The target is dTDP-4-dehydrorhamnose reductase from Flavobacteriales, an enzyme of rhamnose biosynthesis. Its site, approached here by a nanobody, spans helices, strands and loops, with hydrophobic side chains set among charged and polar ones.

Target sequence, possibly one domain of the protein: MIRVLIFGGSSSIGTAIFKELNPFYDLHATYYKQIRFSSNKRYLYYDLKDDPVFILNKLNPDIIISGLKGNFNLQVKYYDKIIKYCEAFNSKLMFISSSSVFDSFVNFPSYEEDKTFSQSIYGRFNIHIENKLFRMKSSNWTINRSAMIFSSKSKRIDQIKESIINLSPIEIFPNLIININSENLLAKHLHYMISRNLNGIFHHGSKDLINHEELIKIIIEKLNLRAVKFKYVYTTNNNRYISLLSNKNSFPKHLNFTFDSILEKID

Starting nanobody: QVQLQESGGGLVQAGGSLRLSCAASGSNFDDLELGWYRQAPGKQRELVAVIEDENTFIADSVKGRFTISRDNAKNTVYLQMDSLRPEDTAVYYCNAKDRDNFGVQYWGQGTQVTVSS

A model of the two together, with the target as the first chain:
Amino acid sequence: MIRVLIFGGSSSIGTAIFKELNPFYDLHATYYKQIRFSSNKRYLYYDLKDDPVFILNKLNPDIIISGLKGNFNLQVKYYDKIIKYCEAFNSKLMFISSSSVFDSFVNFPSYEEDKTFSQSIYGRFNIHIENKLFRMKSSNWTINRSAMIFSSKSKRIDQIKESIINLSPIEIFPNLIININSENLLAKHLHYMISRNLNGIFHHGSKDLINHEELIKIIIEKLNLRAVKFKYVYTTNNNRYISLLSNKNSFPKHLNFTFDSILEKID
Amino acid sequence: QVQLQESGGGLVQAGGSLRLSCAASGSNFDDLELGWYRQAPGKQRELVAVIEDENTFIADSVKGRFTISRDNAKNTVYLQMDSLRPEDTAVYYCNAKDRDNFGVQYWGQGTQVTVSS
């Protein structure tokens, strides 16, 4: 049976992946400060300050899914150890990257083959890890860049609700075009990639694009929110994209989704 | 939105020190990526240092000489510049980015640092 280990398993993305994969694989995960996971025998404590080799030697995972948060310098040391393990034991690292690896002021959607560039420390960190993976044997890695996560539990939905409670205006970016994802749909994509032994760079998000103004207004309507104030923020004269599309189209039709399918589930 | 006010620039002898400060107002300071960029005459603006939460980056050209820090209680980010060299002469700009604000950046007005030999 294939053994899968999730580093960062207590996060919203990590728990969605755990739920999706648990029925099908010998699945293990890590947690850090969320002690409610300590009673689950599939969850192991892991502090990013610690050497991950002890966990790797104990579990001997065939696949490692990594979506850790925390200090970037500690994460670099952690990834160096994970990479070394994967090379030595012919295991696969599935790295959870981000749309932040692309410039936020481009005039086209970004595809897997497009050049990465970021002005943020977070984006540059993700680019740095991606570059380490490019030096590995291609069968040892995937890079999984997700479009922005919108779900009932997502930070962005929480921020909208907080703005309304605080009587603060919600910012609208009328020239911004994005696509979106959810934790559950990302997990289903990763499941398919494991089952098909896929490798390389993958963009995960809705197949269609939406203007930010339209997106926010649909969310406001879905949440049945009233007396909402908007602040319009124009950053450019032309449309700009924070959008991840794919030329690979490696997923079956039932895993290709629209932004409507995500927005329908927001409550 | 975020407003940024720099202070602490000036004229200093080579080998000396300066501490730049940048006060931020109008946003949730704790969630910002804060940084220092510099622009020498005739050159492009370049990254010097950034801090987000506990994560820092220092440019190779100043590593070991410059330190970035933040004081969340005062909504202020600092650049401690030690062992200054004439090539550090530039206008230094405070910068803020909010990860959730779709790549929008906020800039201070800049403060001149001049290092004489």

All structures and binding effects described here are predicted by computation, and none is measured in a laboratory. Numbering is sequential along each chain, without an antibody scheme. Residues belong to the nanobody unless marked as the target's. Each round mutates the reference, meaning the best design so far, initially the starting nanobody.

Round 1. How does E33→N/V50→Y/E54→A compare with the start?

Result: It comes out far behind in the prediction. In the reference, E33 in CDR1 lies against target S120 and I121 and hydrogen-bonds to the latter's backbone. In CDR2, V50 touches target I121 and E54 touches target N71. The variant cannot be placed reliably, so its contacts are unknown.

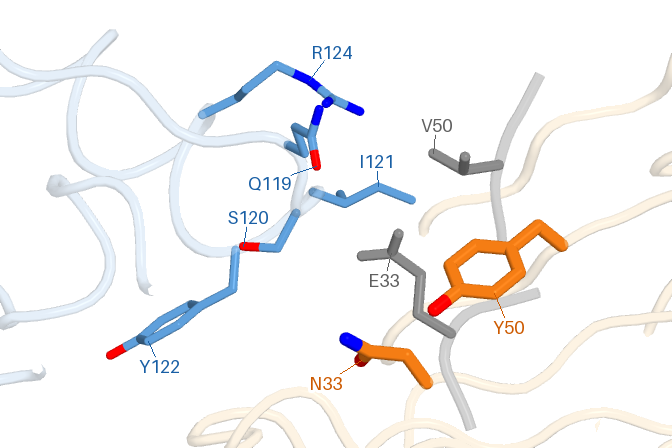
E33→N/V50→Y near target S120, I121 and Y122, with old side chains gray, new ones orange and target residues blue. Throughout, dashed lines are the polar contacts of just the one model drawn; the text goes by what most predictions agree on, which may be fewer bonds.

Round 2. What does N55→K/F102→H do?

Result: The modelled interaction gets much weaker, with no dependable pose. N55 in CDR2 normally hydrogen-bonds to the backbone of target F72, while F102 in CDR3 fills a largely hydrophobic pocket including target M148, F173, L176, H212 and I242. Lysine may be too long for the first role, and histidine too polar for the second.

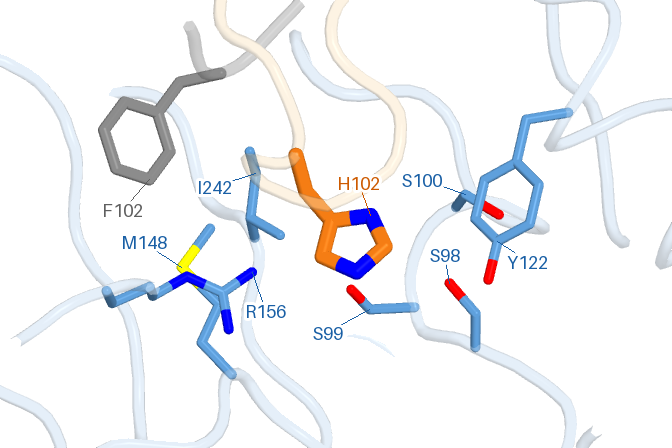
F102→H with target M148, R156 and I242.

Round 3. How does D53→G/D100→N fare?

Result: It is favored by the calculation and becomes the reference. Position 53 in CDR2 has no stable target contact before or after. In CDR3, D100 forms salt bridges with target K155 and R156 and a hydrogen bond to target Q159, whereas neutral N100 only grazes them. F102 also leaves target R156, while Y106 gains a hydrogen bond to target E171. These mostly lost contacts do not readily explain the gain.

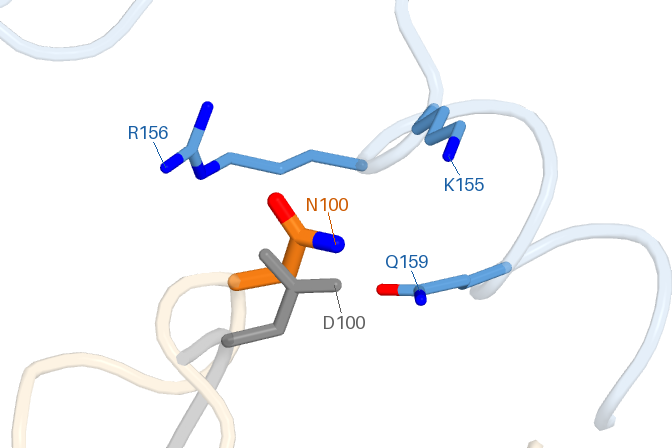
D100→N beside target K155, R156 and Q159.

Round 4. What follows from E54→H/N55→I in CDR2?

Result: The pair is predicted to impair binding severely, and the complex is uncertain. E54 only brushes target N71 in the reference, but N55 rests on target N71 and F72. Isoleucine's side chain cannot hydrogen-bond to the target backbone, a plausible cause.

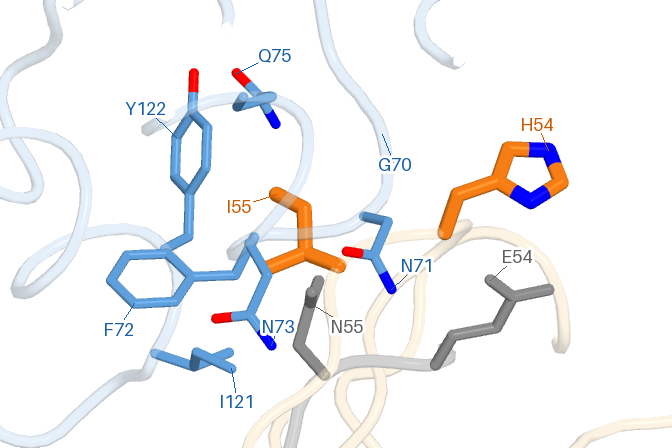
E54→H/N55→I near target N71, F72 and N73.

Round 5. Where does N55→Q/N100→S/F102→I stand?

Result: It falls far behind in the prediction, without a trustworthy placement. N100 has little contact to lose, so the other mutations are likelier causes. Glutamine keeps the amide of N55 but may overshoot the backbone of target F72, and isoleucine offers the pocket less surface than phenylalanine.

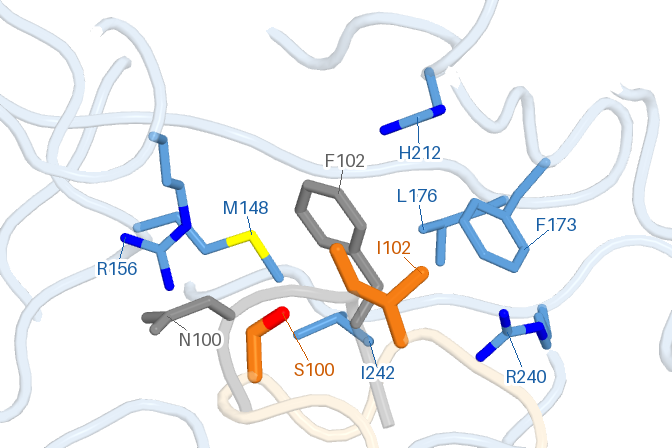
N100→S/F102→I among target M148, R156, F173 and H212.

Round 6. What is the effect of E33→V/T56→F/Y106→W?

Result: The calculation strongly disfavors it and settles on no clear pose. Valine cannot reproduce a carboxylate's hydrogen bond to the backbone of target I121, and tryptophan lacks the hydroxyl that probably links Y106 to target E171. T56 in CDR2, scarcely touching target I121, also becomes much bulkier. Any of these could contribute.

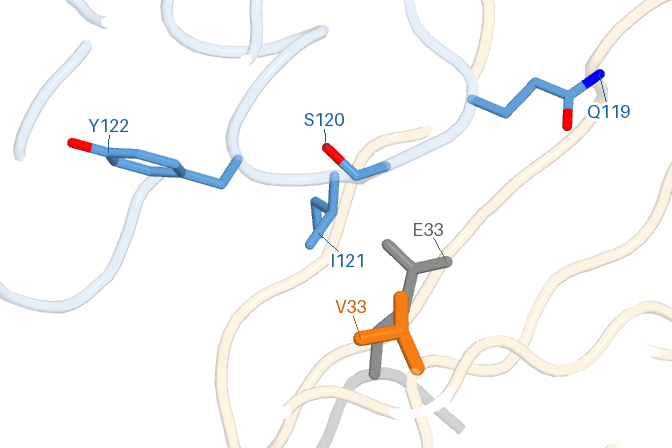
E33→V beside target S120, I121 and Y122.

Round 7. How does D31→E/E52→L/F57→E compare?

Result: It comes out ahead in the prediction, and all three mutations carry forward. E31 in CDR1 keeps the salt bridge to target K155 and adds packing with its longer chain. In CDR2, L52 nestles against target F72, I121 and Y122, a nonpolar patch that glutamate hardly engages. E57 rests on target I121, which phenylalanine only skims, and pairs with target R124. Each looks like a better chemical match, though their contributions cannot be separated.

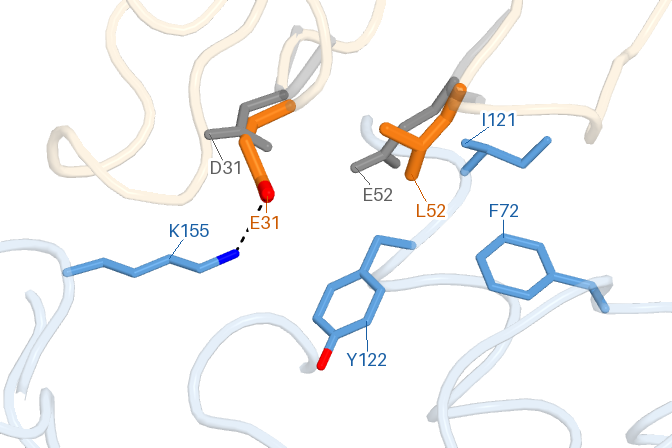
D31→E/E52→L with target F72, I121, Y122 and K155.

Round 8. What happens with E57→Y/F102→L/G103→D?

Result: The modelled interaction weakens greatly. Y57 loses the salt bridge to target R124 and most contact with target I121. L102 stays in the pocket but no longer reaches target F150, I178 or I242, and its backbone hydrogen bond to target R240 disappears. Position 103 remains marginal. The lost charge pair and an underfilled pocket may both matter.

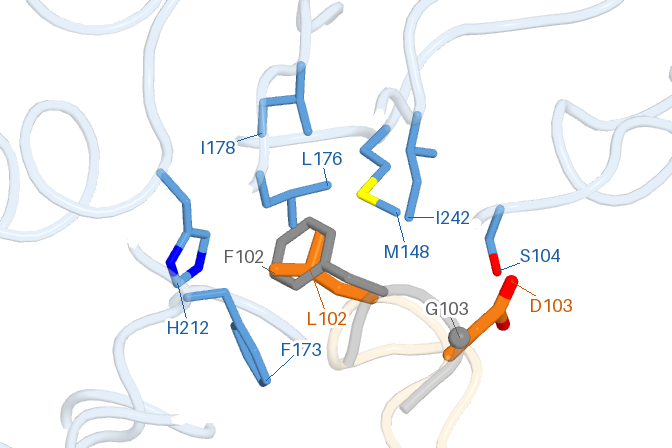
F102→L/G103→D among target S104, M148, L176 and H212.

Round 9. What does K97→I/R99→H/V104→I do in CDR3?

Result: It is predicted to improve binding and becomes the reference. I97 settles against target S120, where lysine has only a glancing contact. H99 lies on target Y122 as arginine does, and I104 reaches target L176 as well as F173. E33 gains a hydrogen bond to the backbone of target Y122, N101 shifts from target E171 and F173 toward R156, and F102 leaves target F173. Added nonpolar packing may explain the net gain.

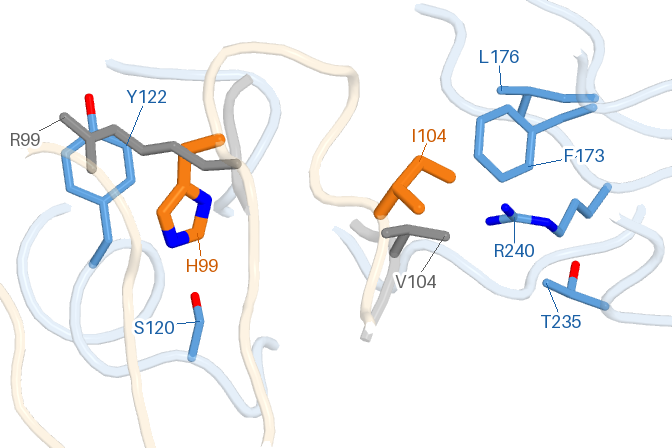
R99→H/V104→I near target Y122, F173 and L176.

Round 10. How does N55→I/H99→W/N101→Q fare?

Result: It is heavily disfavored by the calculation, which yields no reliable complex. Isoleucine again removes the amide beside the backbone of target F72. The larger residues at 99 and 101 might also disturb packing on target Y122 and a hydrogen bond to target R156, respectively.

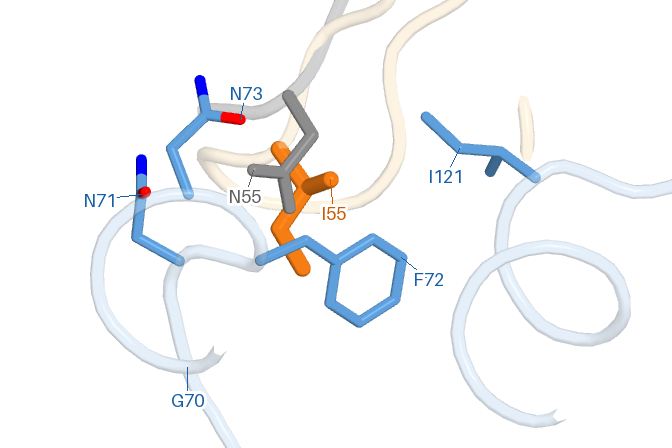
N55→I beside target N71, F72 and N73.

Round 11. What comes of E54→Y/I104→G?

Result: This pair comes out behind in the prediction. Tyrosine, like glutamate, hardly meets target N71. Glycine gives up most of isoleucine's packing against target F173 and L176, probably the main cost, even though N101 regains a hydrogen bond to target E171.

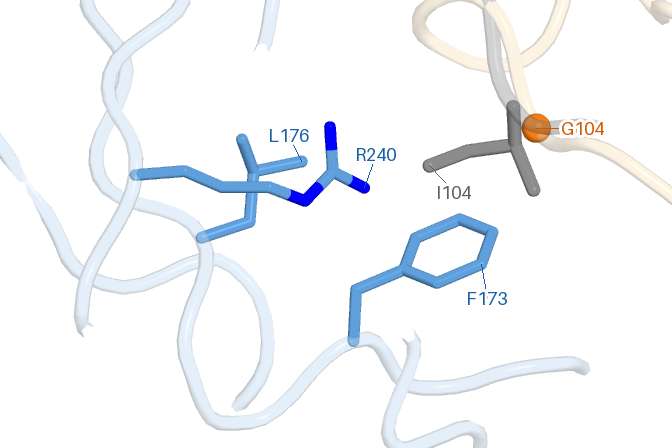
I104→G with target F173, L176 and R240.

Round 12. Where does E33→D/F102→I stand?

Result: Predicted binding is greatly impaired, and the nanobody's position is unresolved. Aspartate keeps the charge of E33 but may be too short to reach the backbone of target I121 and Y122. Branched isoleucine may fit the pocket around target M148 and I242 less well than a flat ring.

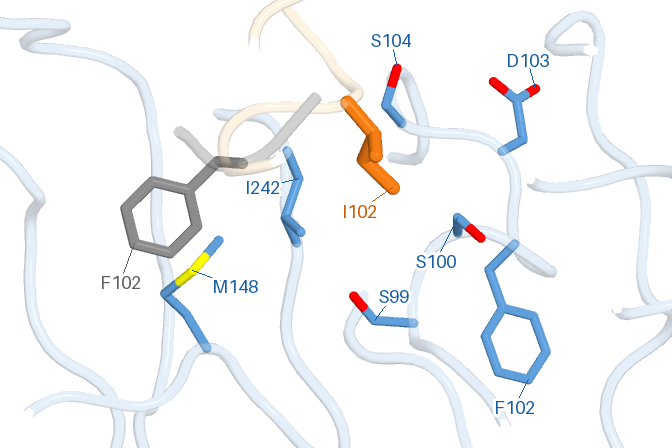
F102→I, laid onto the earlier design's pose, near target M148 and I242.

Round 13. What is the effect of E57→F/N101→D?

Result: The modelled interaction gets weaker. F57 still touches target I121 but cannot pair with target R124. D101 turns a hydrogen bond with target R156 into a salt bridge, and I104 picks up target H212. The trade suggests that a charge pair is worth more at 57 than at 101, although neither mutation is tested alone.

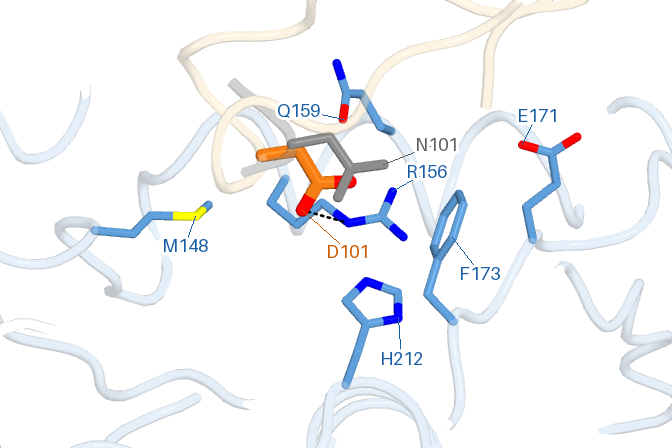
N101→D near target R156, Q159 and E171.

Round 14. How does N55→Y/N100→Y compare?

Result: The prediction puts it far behind. Y55 lies against target F72, N73 and I121 but loses the hydrogen bond to the target backbone. Y100 goes well beyond asparagine, packing against target K155, R156 and Q159 and hydrogen-bonding to the first two. N101 moves from target R156 to E171 and F173, and Y106 loses packing on target E171. Added contacts apparently fail to offset the losses.

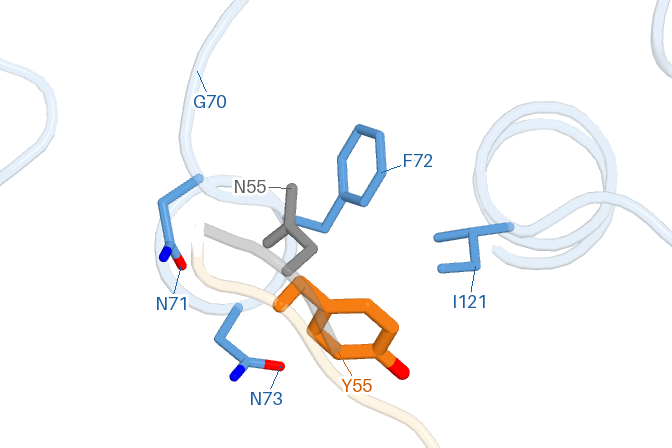
N55→Y with target F72, N73 and I121.

Round 15. What happens with N101→K/F102→W?

Result: The modelled interaction gets stronger, and both mutations enter the reference. K101 exchanges asparagine's contact with target R156 for a salt bridge to target E171 and packing on target F173. W102 keeps most pocket contacts, trades target L215 for L176, and hydrogen-bonds through its backbone to target R240. Complementary charge and a fuller pocket could both help.

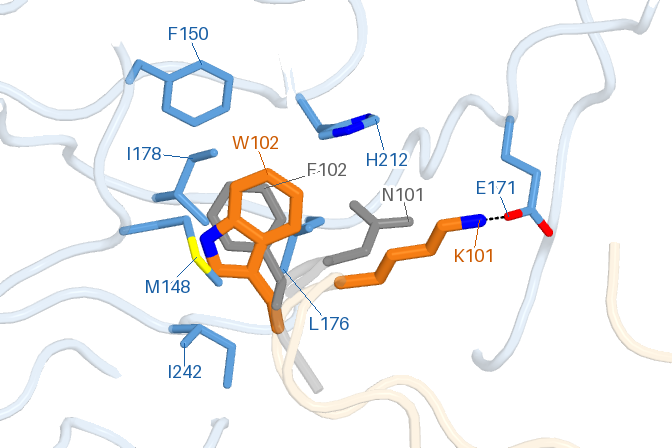
N101→K/F102→W among target M148, F150, E171, L176 and H212.

Round 16. What does L52→V/N55→D/Y106→F do?

Result: It is strongly disfavored by the calculation. The shorter V52 keeps target F72 and I121 but loses target Y122. F106, lacking a hydroxyl, loses the hydrogen bond to target E171, against which K101 now packs. D55 retains asparagine's contacts and adds hydrogen bonds to target N71 and the backbone of target N73. The contacts point toward the losses at 52 and 106, though a charge at 55 could also be costly.

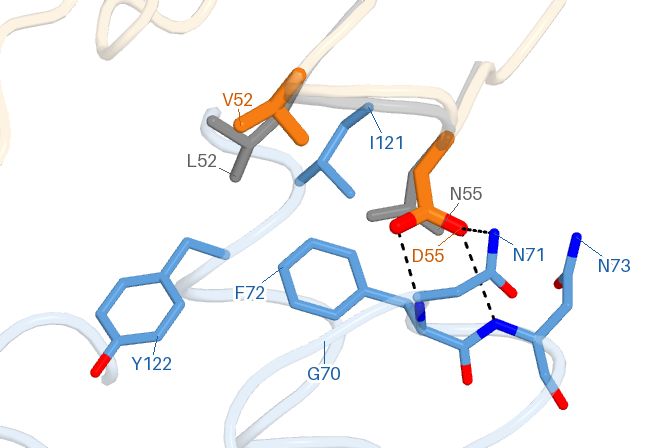
L52→V/N55→D beside target N71, F72, I121 and Y122.

The best design is the one from round 15, far ahead of the start in the prediction and with a confidently modelled interface. It combines the mutations of rounds 3, 7, 9 and 15.

Its sequence: QVQLQESGGGLVQAGGSLRLSCAASGSNFDELELGWYRQAPGKQRELVAVILGENTEIADSVKGRFTISRDNAKNTVYLQMDSLRPEDTAVYYCNAIDHNKWGIQYWGQGTQVTVSS

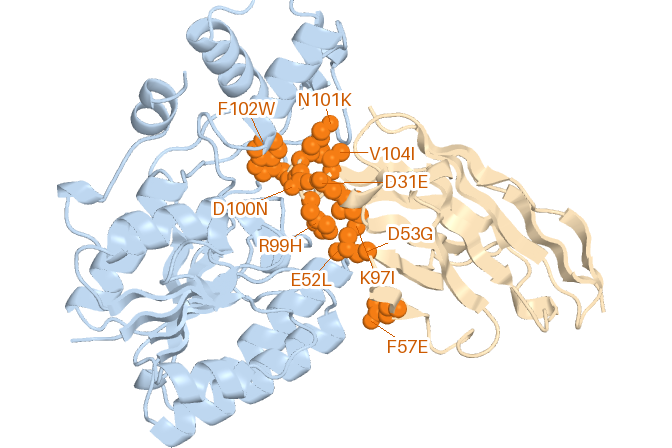
The whole final complex, with the target pale blue, the nanobody pale orange and side chains that differ from the start as orange spheres.

Because mutations always come in groups, the preferences of single positions are inferences. In CDR3, the predictions favor a large aromatic at 102, with tryptophan lying among target M148, F150, L176, I178, H212 and I242. They also favor isoleucine at 104 against target F173, isoleucine at 97 and histidine at 99 along target S120 and Y122, and leucine at 52 on target F72, I121 and Y122.

Around this packing, they favor glutamate at 33 for the backbone of target I121 and Y122, and asparagine at 55 for the backbone of target F72. Glutamates at 31 and 57 complement target K155 and R124, while lysine at 101 and tyrosine at 106 engage target E171.

The predictions argue against replacing E33 or N55, even with close relatives, putting a smaller side chain than phenylalanine at 102, trimming 52 or 104, exchanging E57 for an aromatic, or removing the hydroxyl at 106. Extra contacts from position 100 appear dispensable.